Designing an antibody against an RNA recognition motif protein from Niveibacterium

The target was an RNA recognition motif domain-containing protein from Niveibacterium, possibly just one domain of it: MSLWIANINPEATDDDIRELVRKYCGIEVPEIRREPGDGTRPAAQLIFPDVNNTVLQEFQKRLHGMFWKERTISVQIM

The starting binder was this antibody Fv, numbered sequentially along each chain: VH: DVQLVESGGGLVQPGGSRKLSCAASGFTFSEYDMHWVRQAPEKGLEWVAYILDPKGLKYYADTVKGRFTISRDNPKNTLFLQMTSLRSEDTAMYYCARGDYDEKNGANPMDVWGAGTTVTVSS VL: DIQLTQSPASLAVSLGQRVTISCRASESPIYNGLSYIQWYQQKPGQPPKLLIYATSKLYSGVPARFSGSGSGTDFSLNIHPVEEDDIAMYFCQQIGLFHVTFGGGTKLEIK

Predicted structure:
Amino acid sequence: MSLWIANINPEATDDDIRELVRKYCGIEVPEIRREPGDGTRPAAQLIFPDVNNTVLQEFQKRLHGMFWKERTISVQIM
Amino acid sequence: DVQLVESGGGLVQPGGSRKLSCAASGFTFSEYDMHWVRQAPEKGLEWVAYILDPKGLKYYADTVKGRFTISRDNPKNTLFLQMTSLRSEDTAMYYCARGDYDEKNGANPMDVWGAGTTVTVSS
Amino acid sequence: DIQLTQSPASLAVSLGQRVTISCRASESPIYNGLSYIQWYQQKPGQPPKLLIYATSKLYSGVPARFSGSGSGTDFSLNIHPVEEDDIAMYFCQQIGLFHVTFGGGTKLEIK
Repeated sequence: MSLWIANINPEATDDDIRELVRKYCGIEVPEIRREPGDGTRPAAQLIFPDVNNTVLQEFQKRLHGMFWKERTISVQIM
Repeated sequence: DVQLVESGGGLVQPGGSRKLSCAASGFTFSEYDMHWVRQAPEKGLEWVAYILDPKGLKYYADTVKGRFTISRDNPKNTLFLQMTSLRSEDTAMYYCARGDYDEKNGANPMDVWGAGTTVTVSS
Repeated sequence: DIQLTQSPASLAVSLGQRVTISCRASESPIYNGLSYIQWYQQKPGQPPKLLIYATSKLYSGVPARFSGSGSGTDFSLNIHPVEEDDIAMYFCQQIGLFHVTFGGGTKLEIK
């Protein structure tokens, strides 16, 4: 199971993403896969191999639509 | 001075309603998660509810779901607990507490507590 | 829901002795649930006060004779040397995704 986070600030690092998830979801992200696209609206896949769907839905609920690093991020379960 | 002051307790008949308030001062209230925790006479602590900023998400103990509503008025620095359908087992001291996120360790302890307000549900 | 079981439920010790209070979680954390254990002290007639957060971090103003440790499902609070001011109830706590859980408490007395 994974989360897809879109519209990430291009300057956001993996550590920035880990801190976001730690603060609002209370978990360390096991694996981050970056998707640069054309560079204007980077995205990332956050992979949670041991997280069930109910927990992943709560992570989405906490993060989706948040204004973070000057952008409104969107979060989808994949 | 960071301070939390609860009010609104008192004697209530079973099935009744009561709204508790918690006045916050000395910090930027809107930036903190807030909790209600209760303690029955000579018993342990029981978490009741919390409200998470910035999205205002609300979570409740199973024992109070559907009967209690946590809310906050950030401009007035006030946390609320609306209680309905009160039962004798809801008799307790009710504390409000501030959740203080520790970015270094990812913990969110309850670092500041009020003195509490007592709700007594007489049967 | 994660349950926290404290032991012992009560104890009486002499001044200067070492006390260890145990807190056991019903589940081991796997990216969700038990991230860290907090410890609170509650003296008679007072609200709880934070002692230890994130399992082992001493809260500001708390004496160094308090310490916390643990991992997985097993955590402990240590007090050494015990002083008269330590007469209180002690509670462990964890904050999960949907619920917050306190241990049942441990009453410390000085004999």

Every structure and outcome you will meet here was computed, so each is a plausible prediction that no measurement has checked.

We began with light-chain N32W and F98L, which presumably left the binder on par with the running best, then the starting design, in binding the target. In CDR-L1, the asparagine had grazed the target's I27, and the much larger tryptophan only grazed G26 and I27. In CDR-L3, leucine rested against the target's E58 as phenylalanine had, while heavy-chain K55 lost its packing on the target's R62. Neither replacement was kept.

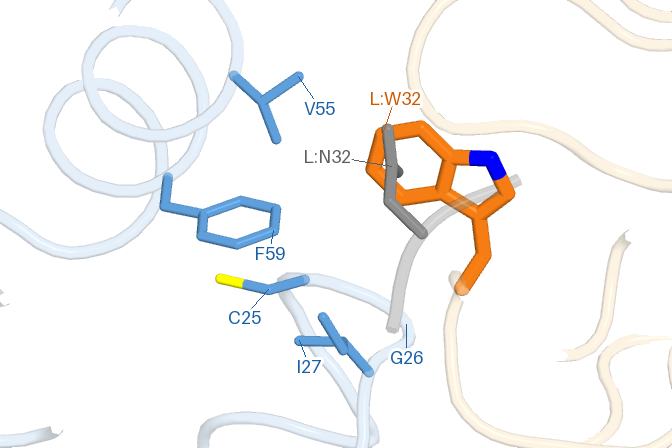
Light-chain N32W near the target's G26, I27 and F59, with the old side chain gray, the new one orange and target residues blue. Each close-up shows one of several predicted models, with close polar atoms joined by dashes; some don't hold up in repeat predictions, and the text doesn't count them.

Next came heavy-chain L57D, flagged as probably binding more loosely than the running best. This CDR-H2 leucine had lain against the target's K61 and R62. You might expect an aspartate to suit two positive residues, but the variant could not be placed on the target with confidence. Lysine and arginine have long hydrocarbon stems, and my inference is that leucine covered them in a way a short, charged side chain could not. The leucine stayed.

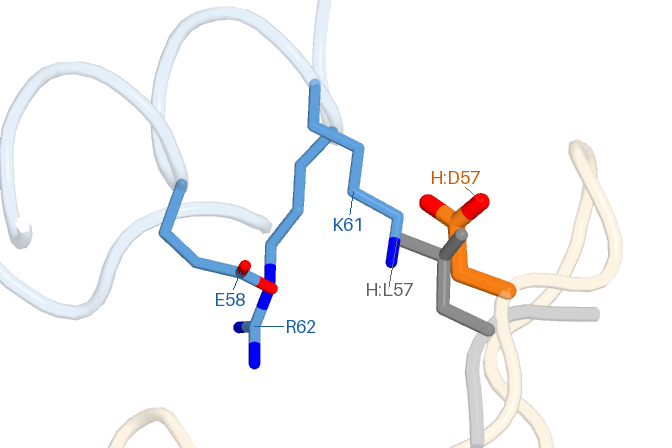
Heavy-chain L57D beside the target's E58, K61 and R62.

With heavy-chain N108H, predicted affinity increased greatly relative to the running best. The asparagine, in CDR-H3, had made no lasting contact with the target. Histidine formed a hydrogen bond to the backbone of the target's K23, and light-chain L34 picked up packing on the target's E28. The ring probably carried a hydrogen-bonding group just far enough to reach that helix. This variant became the running best.

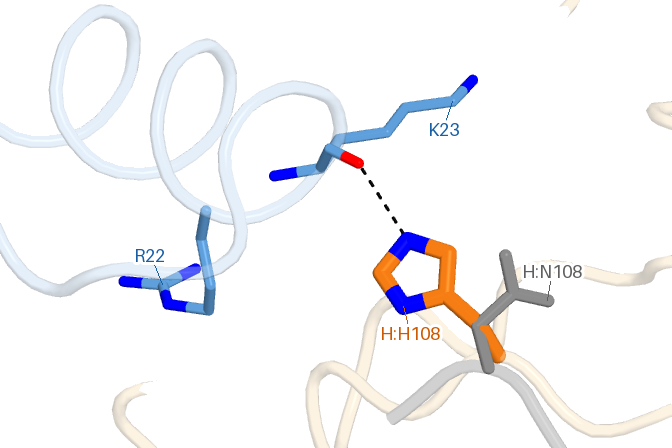
Heavy-chain N108H beside the target's R22 and K23.

Engineered into that design, heavy-chain L52M and light-chain G33Y were predicted to tighten binding. In CDR-H2, leucine had by then only brushed the target's R62, whereas the longer, flexible methionine settled against it. Neither glycine nor tyrosine at light-chain position 33 held a steady contact, though nearby Y31 gained packing on the target's D50. Better cover for the arginine is a reasonable explanation, but the pair arrived together and neither can claim the credit. Both were carried forward.

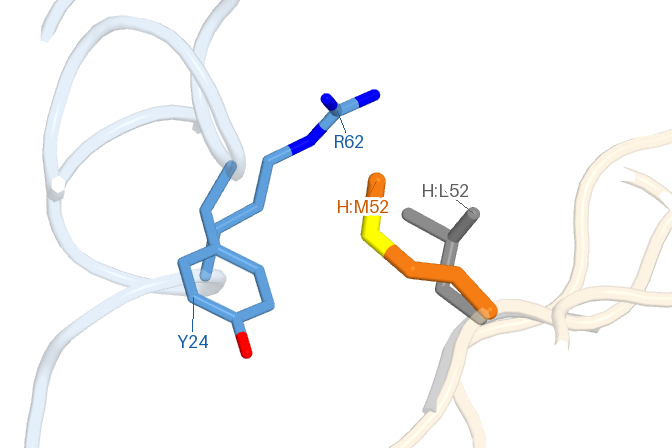
Heavy-chain L52M beside the target's Y24 and R62.

Modeling suggested that, upon heavy-chain Y101F and light-chain L34I, the binder lost affinity for the target. The CDR-H3 tyrosine had hydrogen-bonded to the target's E19 and packed on E19 and K23. Phenylalanine lay against both, and R22 too, but had no hydroxyl for the bond. The CDR-L1 isoleucine kept leucine's contact with the target's R22, added G26, I27 and E28, and made a backbone-to-backbone hydrogen bond with G26. Heavy-chain H108 also gained packing on the target's K23. All that extra contact may not have made up for the missing hydroxyl, and we kept neither replacement.

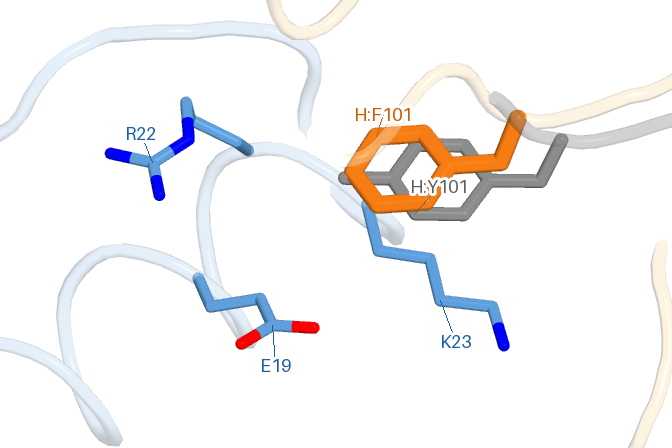
Heavy-chain Y101F beside the target's E19, R22 and K23.

When the binder underwent heavy-chain Y59H and light-chain F98Y, its complex with the target was expected to form less readily than that of the running best. The CDR-H2 tyrosine had packed on the target's E58 and hydrogen-bonded to both E58 and R62. The smaller histidine retained only the bond to E58, although heavy-chain Y50 gained one to R62. Light-chain Y98 leaned on the target's E58 as before, and light-chain Y31 lost its packing on D50. Breaking the bridge between the target's acid and base plausibly contributed, and the pair was dropped.

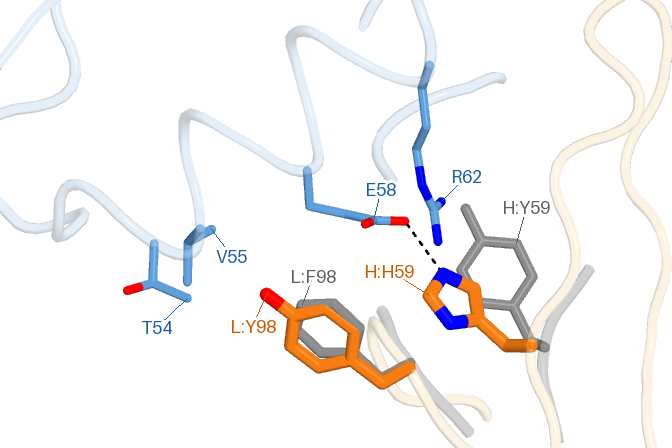
Heavy-chain Y59H and light-chain F98Y with the target's V55, E58 and R62.

In terms of binding the target, heavy-chain Y59W and Y101E presumably made the binder far inferior to the running best. They removed the tyrosines bonded to the target's E58 and R62 and to its E19, and no trustworthy pose emerged. From chemistry alone, I would suspect that tryptophan could not reproduce the hydroxyl's geometry and that glutamate was repelled by the target's E19. Both tyrosines stayed.

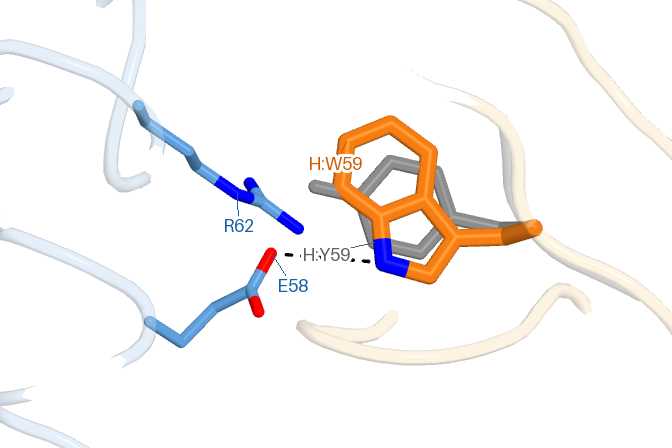
Heavy-chain Y59W beside the target's E58 and R62.

Heavy-chain Y101F, now with light-chain Y33W, was flagged as probably a looser binder than the running best. Phenylalanine packed on the target's R22 and K23 but gave up both the bond and the packing with E19. Light-chain W33 reached the target's I27, where tyrosine had held no steady contact, and heavy-chain H108 again gained packing on K23. Seeing Y101F fare poorly with a different partner strengthened the suspicion that the hydroxyl mattered. Neither replacement was kept.

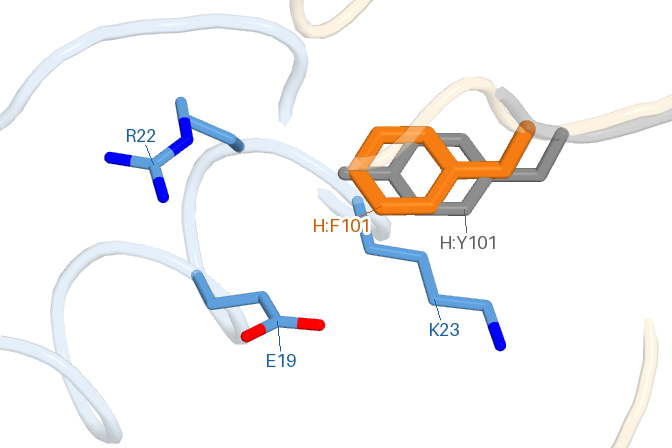
Heavy-chain Y101F with the target's E19, R22 and K23.

For the variant with light-chain L97W and F98Y, computed affinity decreased relative to the running best. The CDR-L3 leucine had nestled against the target's V55, E58 and F59, with its backbone hydrogen-bonded to R62. Tryptophan preserved that bond and added one to the backbone of the target's C25, but lost the packing on E58. Light-chain Y98 still rested on that glutamate. Tryptophan may have been too bulky here, though F98Y could equally have been responsible, and both were set aside.

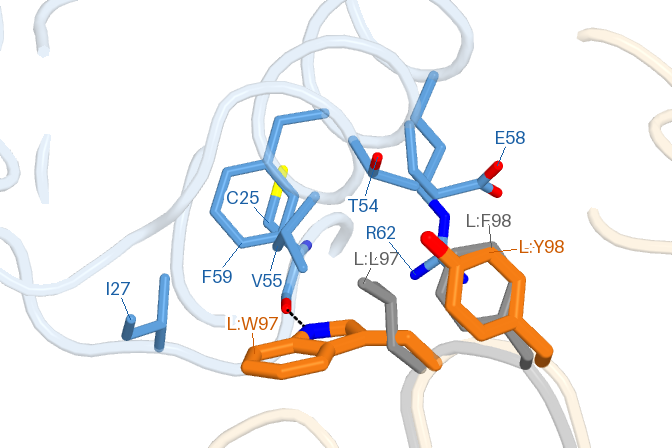
Light-chain L97W and F98Y among the target's C25, V55, E58, F59 and R62.

Introduced into the running best, light-chain Y31V was predicted to preserve binding. This CDR-L1 tyrosine had packed on the target's I27, D50 and V51 and hydrogen-bonded to the backbone of D50. The small valine merely skimmed I27 and D50. So contacts that looked substantial apparently contributed little, and the running best stood.

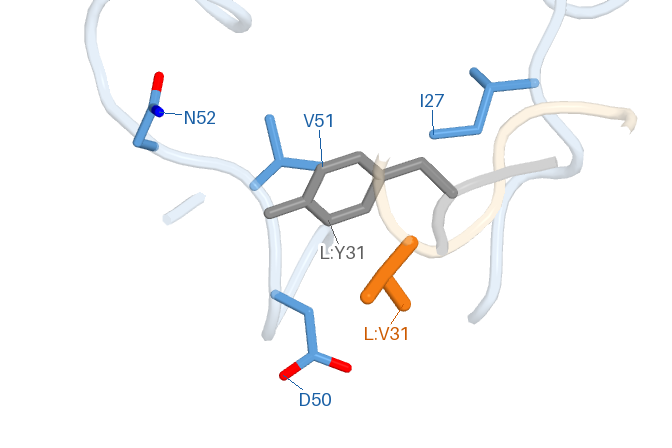
Light-chain Y31V near the target's I27, D50 and V51.

Modeling suggested that, upon heavy-chain Y59E and Y101F, the binder lost a great deal of affinity. In place of tyrosine's hydrogen bonds, the glutamate made a salt bridge with the target's R62, but it also sat close to the like-charged E58. Phenylalanine again lost the target's E19 while packing on R22 and K23.

Other contacts shifted too. Heavy-chain M52, P54 and L57 lost their packing on the target's R62, Y24 and K61, respectively. Heavy-chain D33 gained a salt bridge with the target's K23, heavy-chain D53 a backbone hydrogen bond to its Y24, and heavy-chain K55 packing on its M66. I would infer that charge repulsion helped unseat CDR-H2, on top of the lost bond to E19. The variant was discarded.

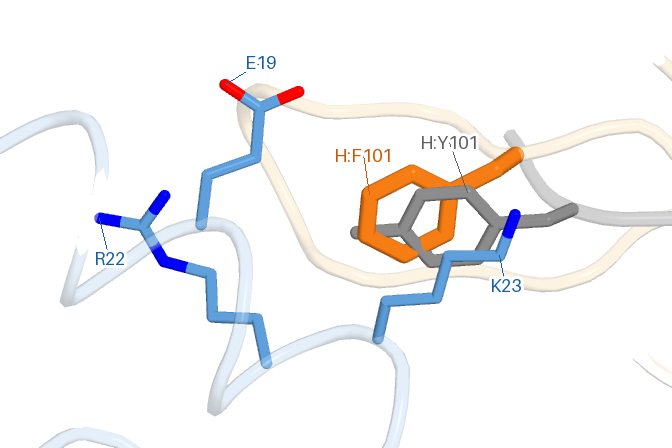
Heavy-chain Y101F shown with the target's E19, R22 and K23.

When the binder underwent heavy-chain P54T, the modeled complex formed less readily than that of the running best. The CDR-H2 proline had packed against the target's Y24 and M66, and threonine hardly reached either. Proline's nonpolar ring probably suited that aromatic and methionine patch, and its rigidity may have steadied the loop. We kept the proline.

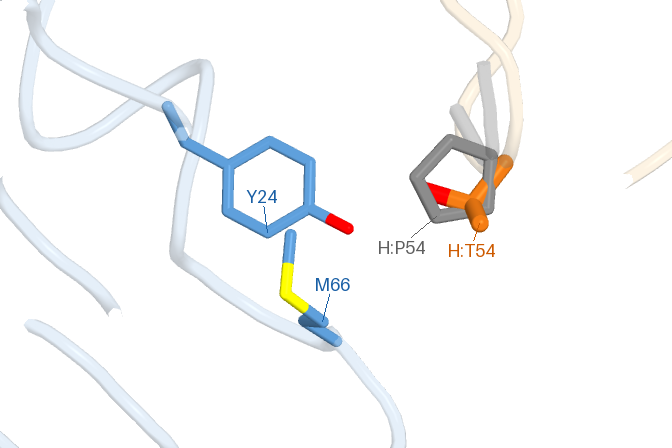
Heavy-chain P54T beside the target's Y24 and M66.

Heavy-chain E103P presumably left the binder level with the running best in binding the target. The CDR-H3 glutamate had pressed against the target's E19, like charge against like. Proline removed that charge but only grazed E19 and R22, while light-chain Y31 gained packing on the target's P30. Perhaps the repulsion was mild, or relieving it was offset by lost packing. The glutamate remained.

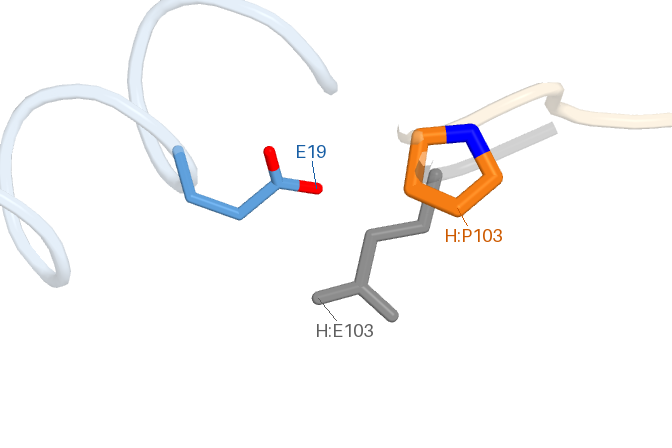
Heavy-chain E103P beside the target's E19.

Light-chain Y31F and L34I were flagged as probably indistinguishable in binding from the running best. Phenylalanine lost tyrosine's bond to the backbone of the target's D50 and only brushed I27 and D50. Isoleucine again extended from the target's R22 to G26, I27 and E28, with the backbone bond to G26. Neither was kept, but L34I looked harmless here, which pointed further toward heavy-chain Y101F as the liability in their earlier pairing.

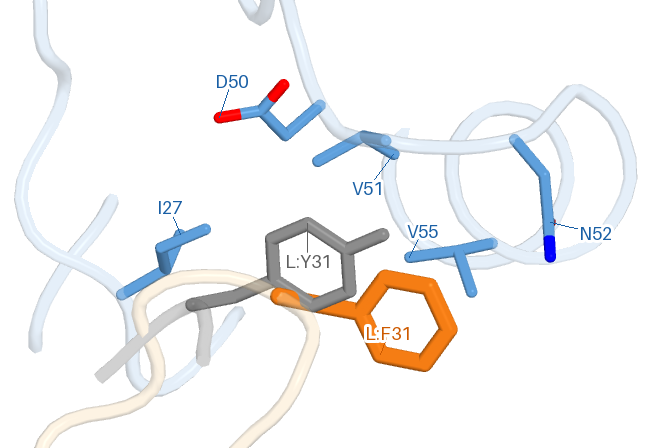
Light-chain Y31F near the target's I27, D50, V51 and V55.

With heavy-chain D53E and light-chain F98L, predicted affinity increased relative to the running best. In CDR-H2, glutamate grazed the target's Y24 just as aspartate had. Light-chain L98 took over phenylalanine's packing on the target's E58, and light-chain Y31 lost its packing on D50. These contacts did not explain the gain. F98L had appeared in a neutral pair before, but on a different background, so neither replacement can be singled out. This variant became the running best.

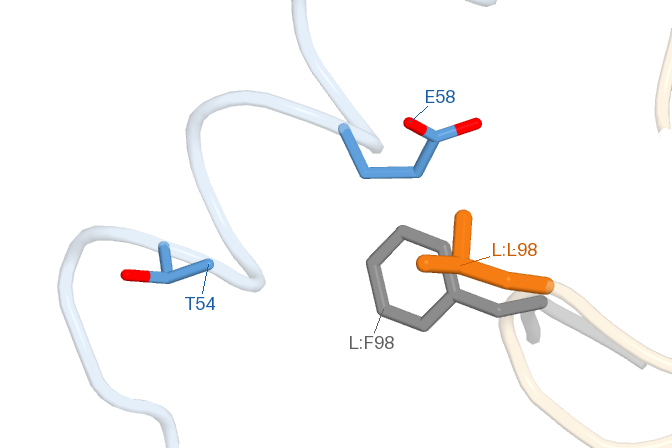
Light-chain F98L beside the target's T54 and E58.

Engineered into that design, light-chain I30S was expected to leave binding about the same. Isoleucine and serine alike made only glancing contact with the target's D50, so this CDR-L1 position seemed to care little about size or polarity. The isoleucine stayed.

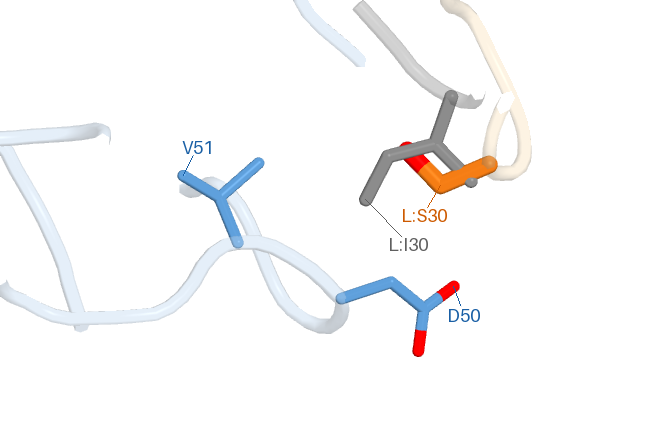
Light-chain I30S near the target's D50 and V51.

The best design overall therefore carried heavy-chain L52M, D53E and N108H with light-chain G33Y and F98L. Its interface was modeled with confidence, and it was predicted to bind far better than the starting design.

Here is its sequence: VH: DVQLVESGGGLVQPGGSRKLSCAASGFTFSEYDMHWVRQAPEKGLEWVAYIMEPKGLKYYADTVKGRFTISRDNPKNTLFLQMTSLRSEDTAMYYCARGDYDEKNGAHPMDVWGAGTTVTVSS VL: DIQLTQSPASLAVSLGQRVTISCRASESPIYNYLSYIQWYQQKPGQPPKLLIYATSKLYSGVPARFSGSGSGTDFSLNIHPVEEDDIAMYFCQQIGLLHVTFGGGTKLEIK

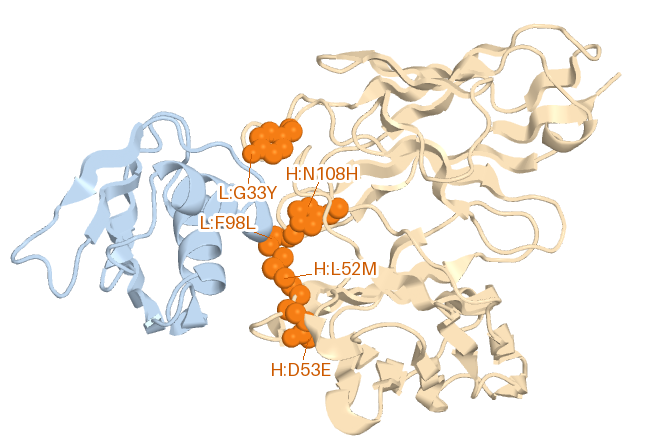
The whole final complex, with the target pale blue, the binder pale orange and the side chains that differ from the start as orange spheres.

So what did this target want? Along its helix bearing E19 and K23, the predictions favored histidine at heavy-chain 108, bonding to the backbone of K23, which was the clearest single gain. They also favored tyrosine at heavy-chain 101, bonding to E19. Around the target's E58, K61 and R62, they favored a neutral bridging tyrosine at heavy-chain 59, methionine and leucine at heavy-chain 52 and 57, and leucines at light-chain 97 and 98. The target's Y24 and M66 suited proline at heavy-chain 54. The preferences at heavy-chain 52, 59 and 101 and light-chain 97 and 98 came only from paired replacements, so hold them more loosely.

The predictions argued against acidic side chains at heavy-chain 57, 59 and 101, even with positive target residues nearby, against giving up the tyrosines at heavy-chain 59 and 101, and tentatively against enlarging light-chain 97 and 98. Light-chain 30 and 31 and heavy-chain 103 tolerated change. Above all, the predictions favored a few well-placed hydrogen bonds and snug nonpolar packing over simply touching more of the target.